A minibinder against a bacterial restriction endonuclease subunit S

The binder covers a surface made of the target's exposed N-terminal strand and a neighbouring helix with its flanking loops. The strand offers backbone hydrogen bonds, while the helix presents aromatic side chains. All the structures here are generated by a model, and the effects on binding are predictions drawn from them rather than measurements.

The target, possibly one domain of the full subunit, is: MKFELKEVKLQEIANVIDSLHQTPNYSSEGYPMVRVTDIKGGFIKLDNALRVEEKVYKIFTKKYKPQKGDILMTRVGSYGNVALVNTEEDFCLGQNTVVINPKKVDSDFLFYYLQTPIIKKSN

The starting binder, 69 residues long, is: MSFWEIVNRLHRIARKNGGIGRMPIRIDGKIYTDIERFEHDSKGDPIVRIVRRDKKNRVVKITVIKILV

Here is the predicted structure of the unmutated complex.
Amino acid sequence: MKFELKEVKLQEIANVIDSLHQTPNYSSEGYPMVRVTDIKGGFIKLDNALRVEEKVYKIFTKKYKPQKGDILMTRVGSYGNVALVNTEEDFCLGQNTVVINPKKVDSDFLFYYLQTPIIKKSN
Amino acid sequence: MSFWEIVNRLHRIARKNGGIGRMPIRIDGKIYTDIERFEHDSKGDPIVRIVRRDKKNRVVKITVIKILV
Repeated sequence: MKFELKEVKLQEIANVIDSLHQTPNYSSEGYPMVRVTDIKGGFIKLDNALRVEEKVYKIFTKKYKPQKGDILMTRVGSYGNVALVNTEEDFCLGQNTVVINPKKVDSDFLFYYLQTPIIKKSN
Repeated sequence: MSFWEIVNRLHRIARKNGGIGRMPIRIDGKIYTDIERFEHDSKGDPIVRIVRRDKKNRVVKITVIKILV
């Protein structure tokens, strides 16, 4: 019997991109901005997200634009701290959030992995 | 039913049936079909356990993968 332990850094199998560290002016129309409170597990839901004007959206997506198959994560260990992007709708990320763009790993698996419940040792 | 609820139900079913194995899953560029279960290490961090068996159902290899977040 053979035993193997593999430790893989997330950055080696995915692009990990932090959001900008600023709070913009919100608007009644425009593009959704996903904030910490919008990341609640499951698929990302954009209907009730605050919005920003196109000029702000372009600033916040200059480095990276979230795309289908990405995983959104909060920088704080709060309830519901990941969400899966399964939409083609354009949006940007507010502060204290991260987008994980899978490269060498299946998106669904990584999403499950980041949400795997802690199994408590018995006896 | 939310996507998260579906994921949790699949995890519970997979644990009762010996894991989520047999579905091809790519991790670090390699494809695994024999994932047995998700667990946690002594620090509480998640790990994935992969158990390969021979034709007589004997364990021939154990691979543990931890993704450092």

The binder has a helix and a four-stranded sheet. At the start, its fourth strand pairs with target Lys2 through Leu10, the face of its sheet meets target Phe109, Tyr112 and Tyr113, and its Arg26 forms a salt bridge with target Asp106. Each variant is made from the best design so far and compared with it.

The first variant changes binder valine 48 to leucine, isoleucine 62 to glutamine and valine 64 to leucine, and predicted affinity decreases sharply. Val48 lay against target Phe109, while Ile62 and Val64 paired with the target strand and covered its Phe3. The model cannot place the variant reliably. All three swaps remove beta-branched side chains, which favor strands, so the sheet may suffer.

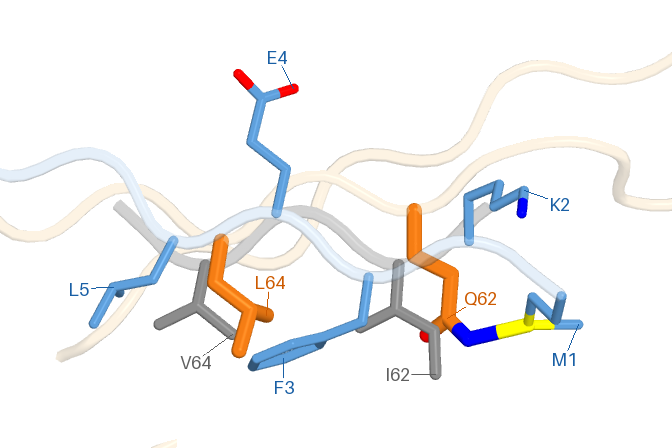
Binder valine 64 to leucine and isoleucine 62 to glutamine beside target Met1 through Leu5, with old side chains gray, new ones orange and target residues blue. Only one of the repeated predictions is pictured each time, with dashes for its possible hydrogen bonds; a bond that most other predictions lack is treated as absent in the text.

With binder leucine 10 to isoleucine, lysine 30 to histidine and lysine 66 to methionine, predicted affinity decreases. Ile10 makes fuller contact with target Tyr112, His30 removes a positive charge near target Lys6, and Met66 keeps the backbone bonds to target Lys6 and Val8. Binder Phe3 loses target Phe111, but the contacts otherwise offer little explanation.

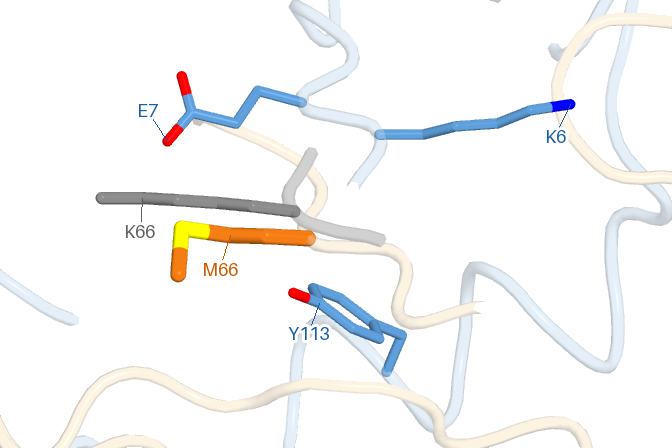
Binder lysine 66 to methionine, with target Lys6, Glu7 and Tyr113.

Swapping binder lysine 30 to proline and lysine 66 to glutamate brings a large decrease in predicted affinity. Lys30 sat near target Lys6 and Lys66 paired with the target strand, but no dependable binding mode remains. Proline lacks an amide hydrogen and could disrupt the binder's second strand, while glutamate might be repelled by target Glu7.

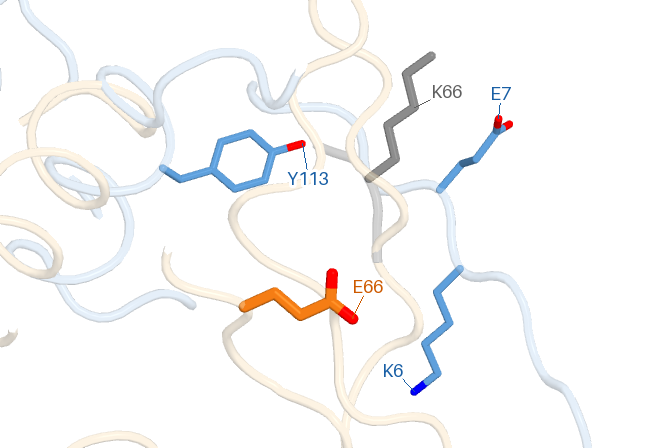
Binder lysine 66 to glutamate, laid onto the earlier design's pose, with target Lys6, Glu7 and Tyr113.

Next come binder isoleucine 25 to leucine, lysine 66 to histidine and leucine 68 to isoleucine, and predicted affinity decreases steeply. Ile25 touched target Phe109, and Leu68 lay along target Glu7, Val8 and Lys9. The variant's placement is too uncertain to show which swap matters. Lys66 has again been replaced in a losing variant, though never alone.

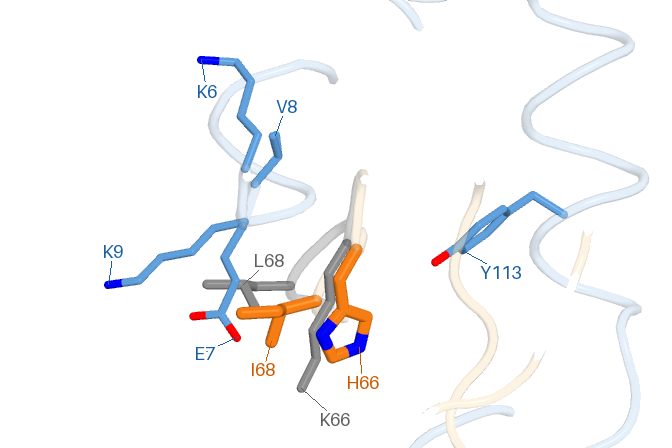
Binder leucine 68 to isoleucine and lysine 66 to histidine, with target Lys6 through Lys9 and Tyr113.

For binder glycine 29 to arginine, isoleucine 62 to leucine and lysine 66 to arginine, predicted affinity decreases greatly. Gly29 made a backbone hydrogen bond with target Lys104, and the other two belonged to the strand pairing. No trustworthy complex emerges. Arginine may suit a tight loop less well than glycine, and it brings positive charge toward a lysine.

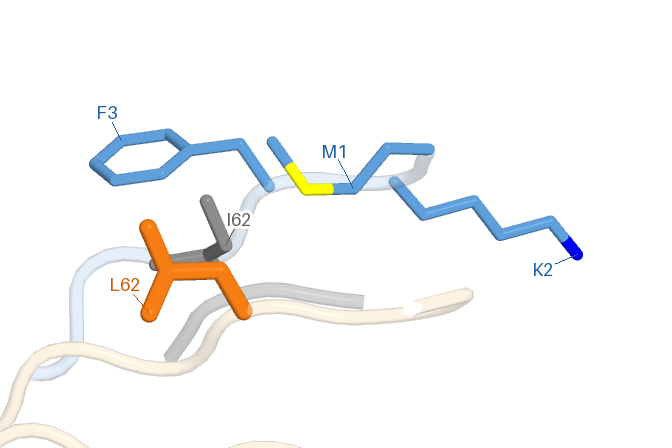
Binder isoleucine 62 to leucine, with target Met1, Lys2 and Phe3.

Binder tyrosine 32 to glutamate together with proline 46 to leucine decreases predicted affinity. Tyr32 hydrogen-bonded to target Lys6, which the glutamate only grazes despite its opposite charge. Leu46 keeps proline's contacts with target Tyr113 and Thr116, but the binder shifts. Its Ile6 gains target Tyr112 and Gln115, while its Phe38 loses Tyr112 and its Phe3 trades target Phe111 for Thr116, apparently a poor exchange.

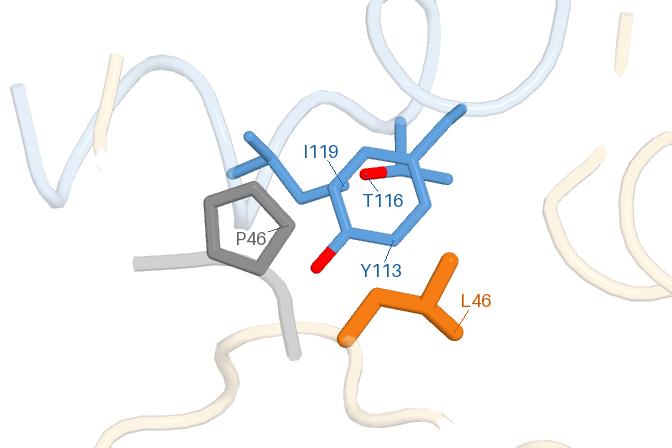
Binder proline 46 to leucine, with target Tyr113, Thr116 and Ile119.

Changing binder arginine 15 to phenylalanine, isoleucine 65 to threonine and isoleucine 67 to valine produces a large decrease in predicted affinity. Arg15 had no stable contact and Ile65 only brushed the target, but Ile67 nestled among target Leu10, Ile13 and Tyr113. A shorter side chain might underfill that hydrophobic site, although the model gives no reliable arrangement to check.

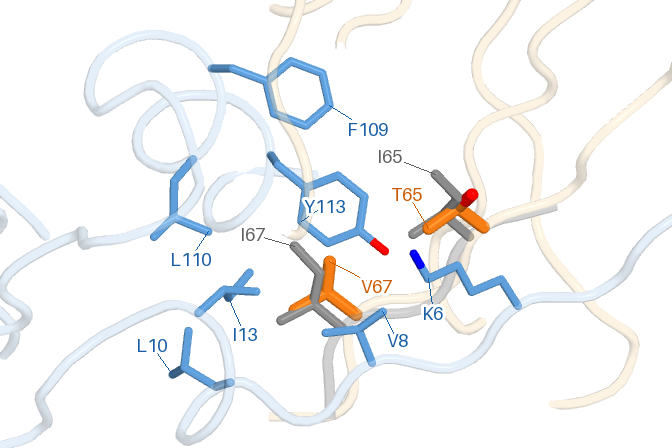
Binder isoleucine 67 to valine and isoleucine 65 to threonine, with target residues including Val8, Leu10, Ile13 and Tyr113.

When binder phenylalanine 38 goes to methionine and isoleucine 62 to threonine, predicted affinity increases. Phe38 touched target Phe109 and Tyr112, whereas the flexible methionine lies across Tyr112, Tyr113 and Thr116. Thr62 gives up target Met1 but retains target Phe3 and the backbone bonds. Unlike the glutamine and leucine tried there, it is beta-branched, which may preserve the strand. Binder Gly44 also gains a backbone bond to target Ile119, and binder Val48 reaches Tyr113. Either swap could be responsible, and both are carried forward.

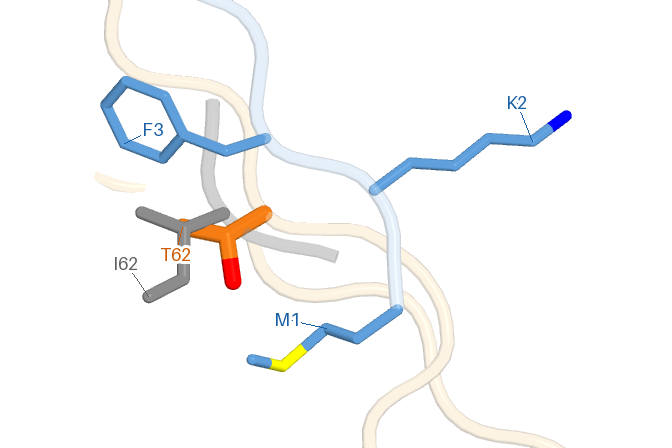
Binder isoleucine 62 to threonine, with target Met1, Lys2 and Phe3.

The following variant carries binder isoleucine 27 to arginine, proline 46 to glycine and valine 59 to phenylalanine, and its predicted affinity decreases sharply. Ile27 rested on target Phe109, Pro46 on target Tyr79, Tyr113 and Thr116, and Val59 on target Met1. The model no longer settles on a position for the binder. A charge at a hydrophobic contact and a flexible glycine in a strand are both plausible causes.

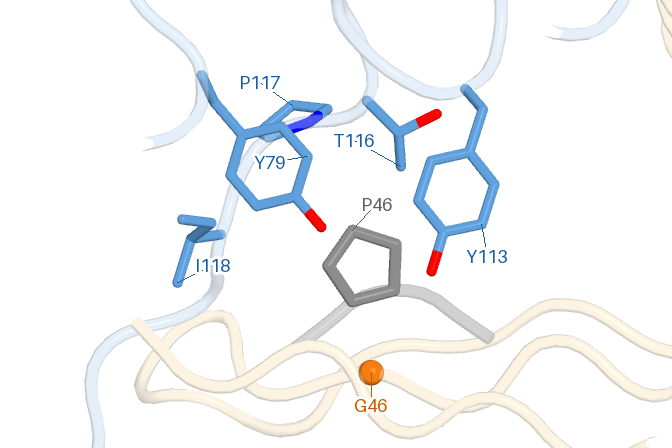
Binder proline 46 to glycine, laid onto the earlier design's pose, with target Tyr79, Tyr113 and Thr116 through Ile118.

With binder isoleucine 27 to tyrosine, glycine 44 to leucine and valine 64 to histidine, predicted affinity decreases by a wide margin. Tyr27 loses target Phe109, Leu44 loses the backbone bond to target Ile119, and His64 keeps the strand pairing but loses target Leu5. Binder Arg26 also gives up its backbone bonds to target Asp106. Binder Ile35 picks up Phe109, which seems too little to offset such scattered losses.

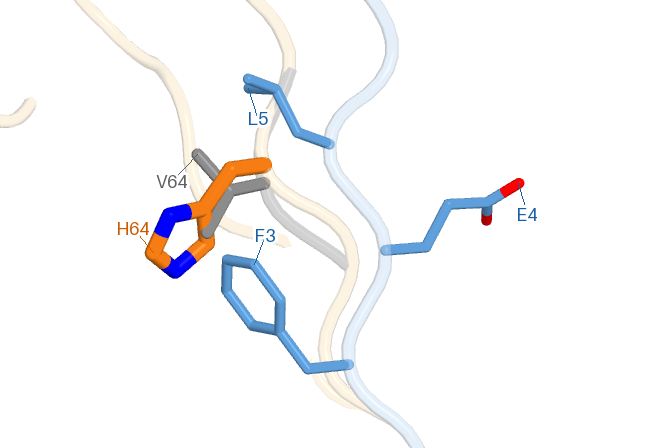
Binder valine 64 to histidine, with target Phe3, Glu4 and Leu5.

Swapping binder aspartate 34 to leucine, glutamate 36 to methionine and histidine 40 to tyrosine greatly increases predicted affinity. Positions 34 and 36 make no lasting target contact before or after. His40 bonded to the backbone of target Pro117 and touched Ile119, while Tyr40 rests on target Thr116 and Pro117.

The binder also repositions. Its Ile25 leaves target Phe109 and its Arg26 leaves target Lys104, while on its helix Trp4 meets target Val8 and Ile13, and Phe3 meets target Lys6. Replacing two acids with hydrophobic residues may favor this arrangement indirectly, though no swap is isolated. All three join the best design so far.

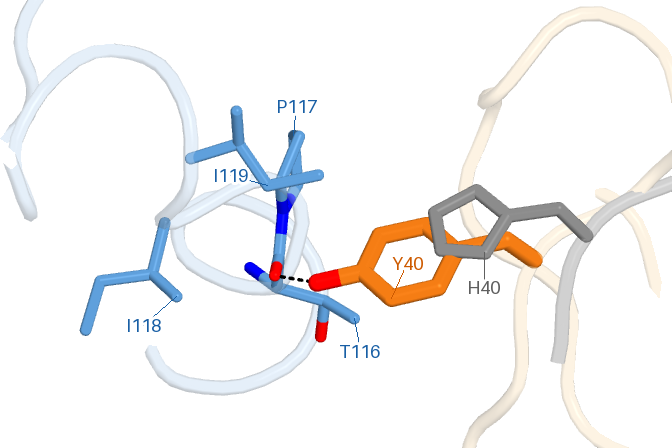
Binder histidine 40 to tyrosine, with target Thr116 through Ile119.

Binder tryptophan 4 to threonine, paired with proline 46 to leucine, gives a steep decrease in predicted affinity. The tryptophan spanned target Val8, Ile13, Lys104 and Val105, and the small threonine reaches only the latter two. Leu46 keeps target Tyr113 and Thr116 but loses Pro117. Emptying the tryptophan's hydrophobic site is a likely cost, but leucine 46 appeared in an earlier losing variant and may contribute.

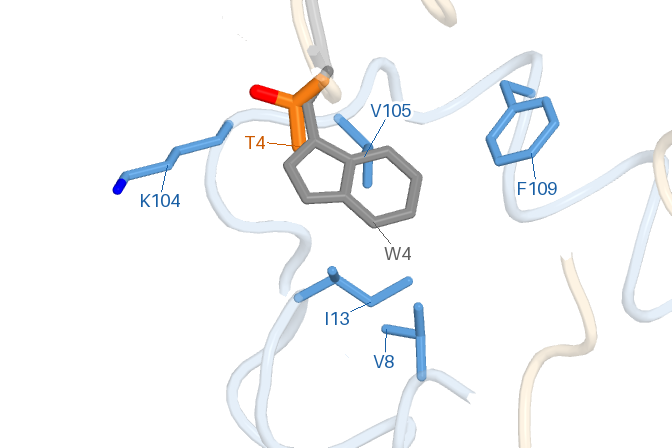
Binder tryptophan 4 to threonine, with target Val8, Ile13, Lys104, Val105 and Phe109.

Trimming binder phenylalanine 3 to serine and valine 7 to alanine decreases predicted affinity. The phenylalanine lay against target Lys6, which serine scarcely reaches. Ala7 still contacts target Phe109, but with less surface. Binder Trp4 gains Phe109, yet the helix probably buries less hydrophobic area overall.

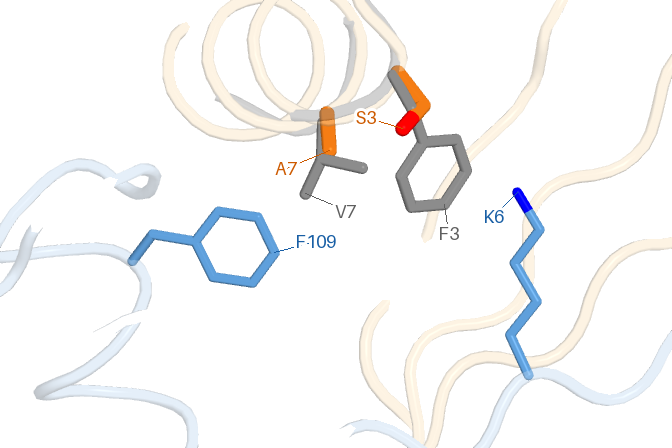
Binder valine 7 to alanine and phenylalanine 3 to serine, with target Lys6 and Phe109.

After binder arginine 12 to methionine and methionine 38 to isoleucine, predicted affinity is about the same. The salt bridge from Arg12 to target Asp106 disappears, and position 38 keeps target Tyr112 and Tyr113 but loses Phe109, which it had regained. Binder Arg15 adds a close contact with target Asp108. The lost contacts appear dispensable or compensated, and the swaps are not kept.

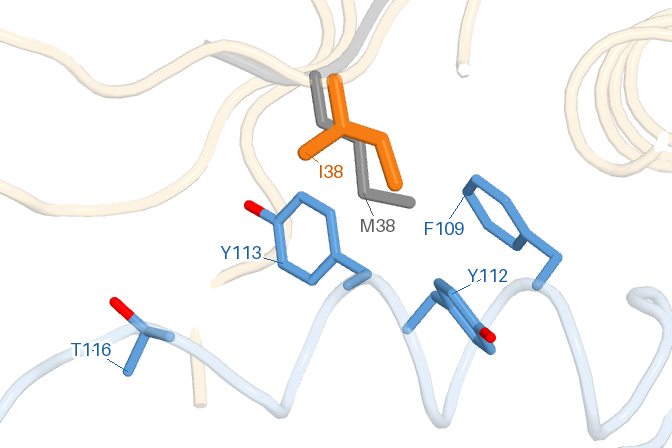
Binder methionine 38 to isoleucine, with target Phe109, Tyr112, Tyr113 and Thr116.

Changing binder methionine 38 to serine and tyrosine 40 to serine leaves predicted affinity essentially unchanged. Met38 covered target Phe109, Tyr112 and Tyr113, and Tyr40 covered Thr116 and Pro117, yet neither serine holds any steady contact. Although both residues arrived in improved variants, their contacts seem unnecessary in this arrangement. The best design so far stands.

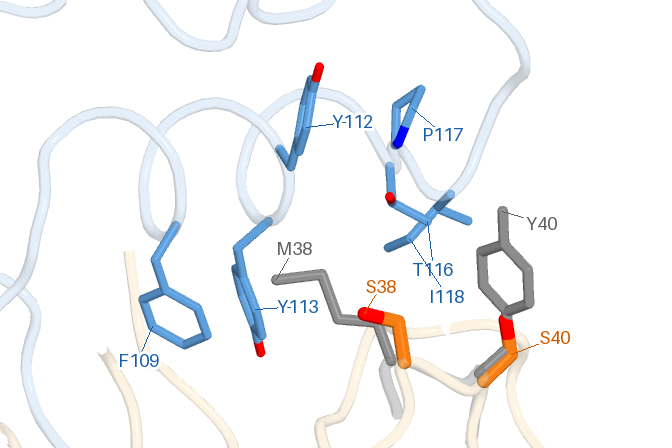
Binder methionine 38 to serine and tyrosine 40 to serine, with target Phe109, Tyr112, Tyr113 and Thr116 through Ile118.

With binder valine 7 to leucine, isoleucine 47 to histidine and leucine 68 to isoleucine, predicted affinity holds roughly level, and the swaps are set aside. Leu7 still meets target Phe109, and position 47 still only skims Tyr113. Ile68 loses target Glu7 but keeps the backbone bonds to Val8 and Leu10. Its tolerance here suggests that other swaps caused the earlier loss involving it, although the binder has since shifted.

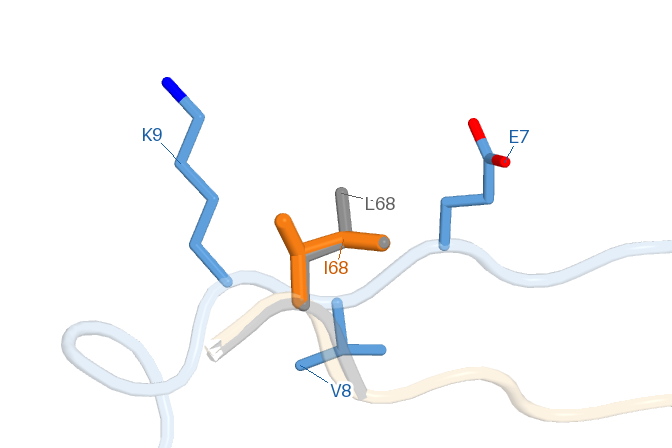
Binder leucine 68 to isoleucine, with target Glu7, Val8 and Lys9.

The best design overall carries Leu34, Met36, Met38, Tyr40 and Thr62. Its predicted affinity is far above that of the start, and its interface is modelled with confidence.

Its sequence is: MSFWEIVNRLHRIARKNGGIGRMPIRIDGKIYTLIMRMEYDSKGDPIVRIVRRDKKNRVVKTTVIKILV

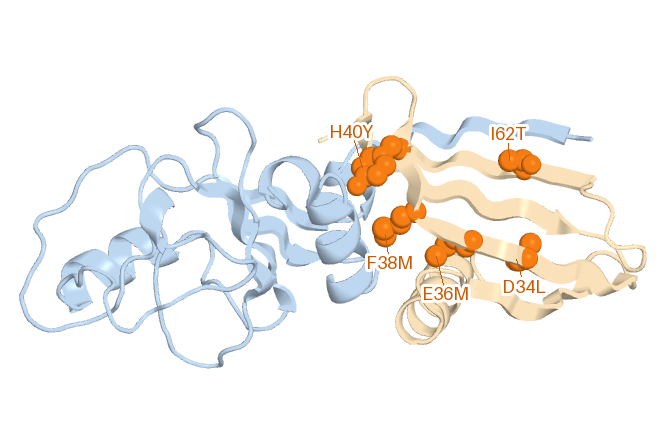
The whole final complex, with the target pale blue, the binder pale orange and side chains that differ from the start as orange spheres.

The predictions favor a binder that pairs its backbone with target Lys2 through Leu10, using binder positions 60 to 68. Beta-branched residues appear to suit positions 62 and 64 beside target Phe3, and isoleucine suits position 67 among target Leu10, Ile13 and Tyr113. On the binder's helix, the predictions favor a large aromatic at position 4 against target Val8 and Ile13, phenylalanine at 3 against target Lys6, and valine or leucine at 7 against target Phe109. Binder Pro46 and Val48 cover target Tyr113, while binder Asn8, His11, Arg12 and Arg15 supply polar partners around target Asp106 and Asp108, though Arg12 appears replaceable.

Away from direct contact, hydrophobic residues at binder positions 34 and 36 accompany the largest predicted gain, and positions 38 and 40 tolerate even serine in the final arrangement. The predictions argue against shrinking the helix's hydrophobic side chains, losing beta-branching at 62 or 64, and replacing Pro46 or Lys66, bearing in mind that each of these changes was tried only alongside others.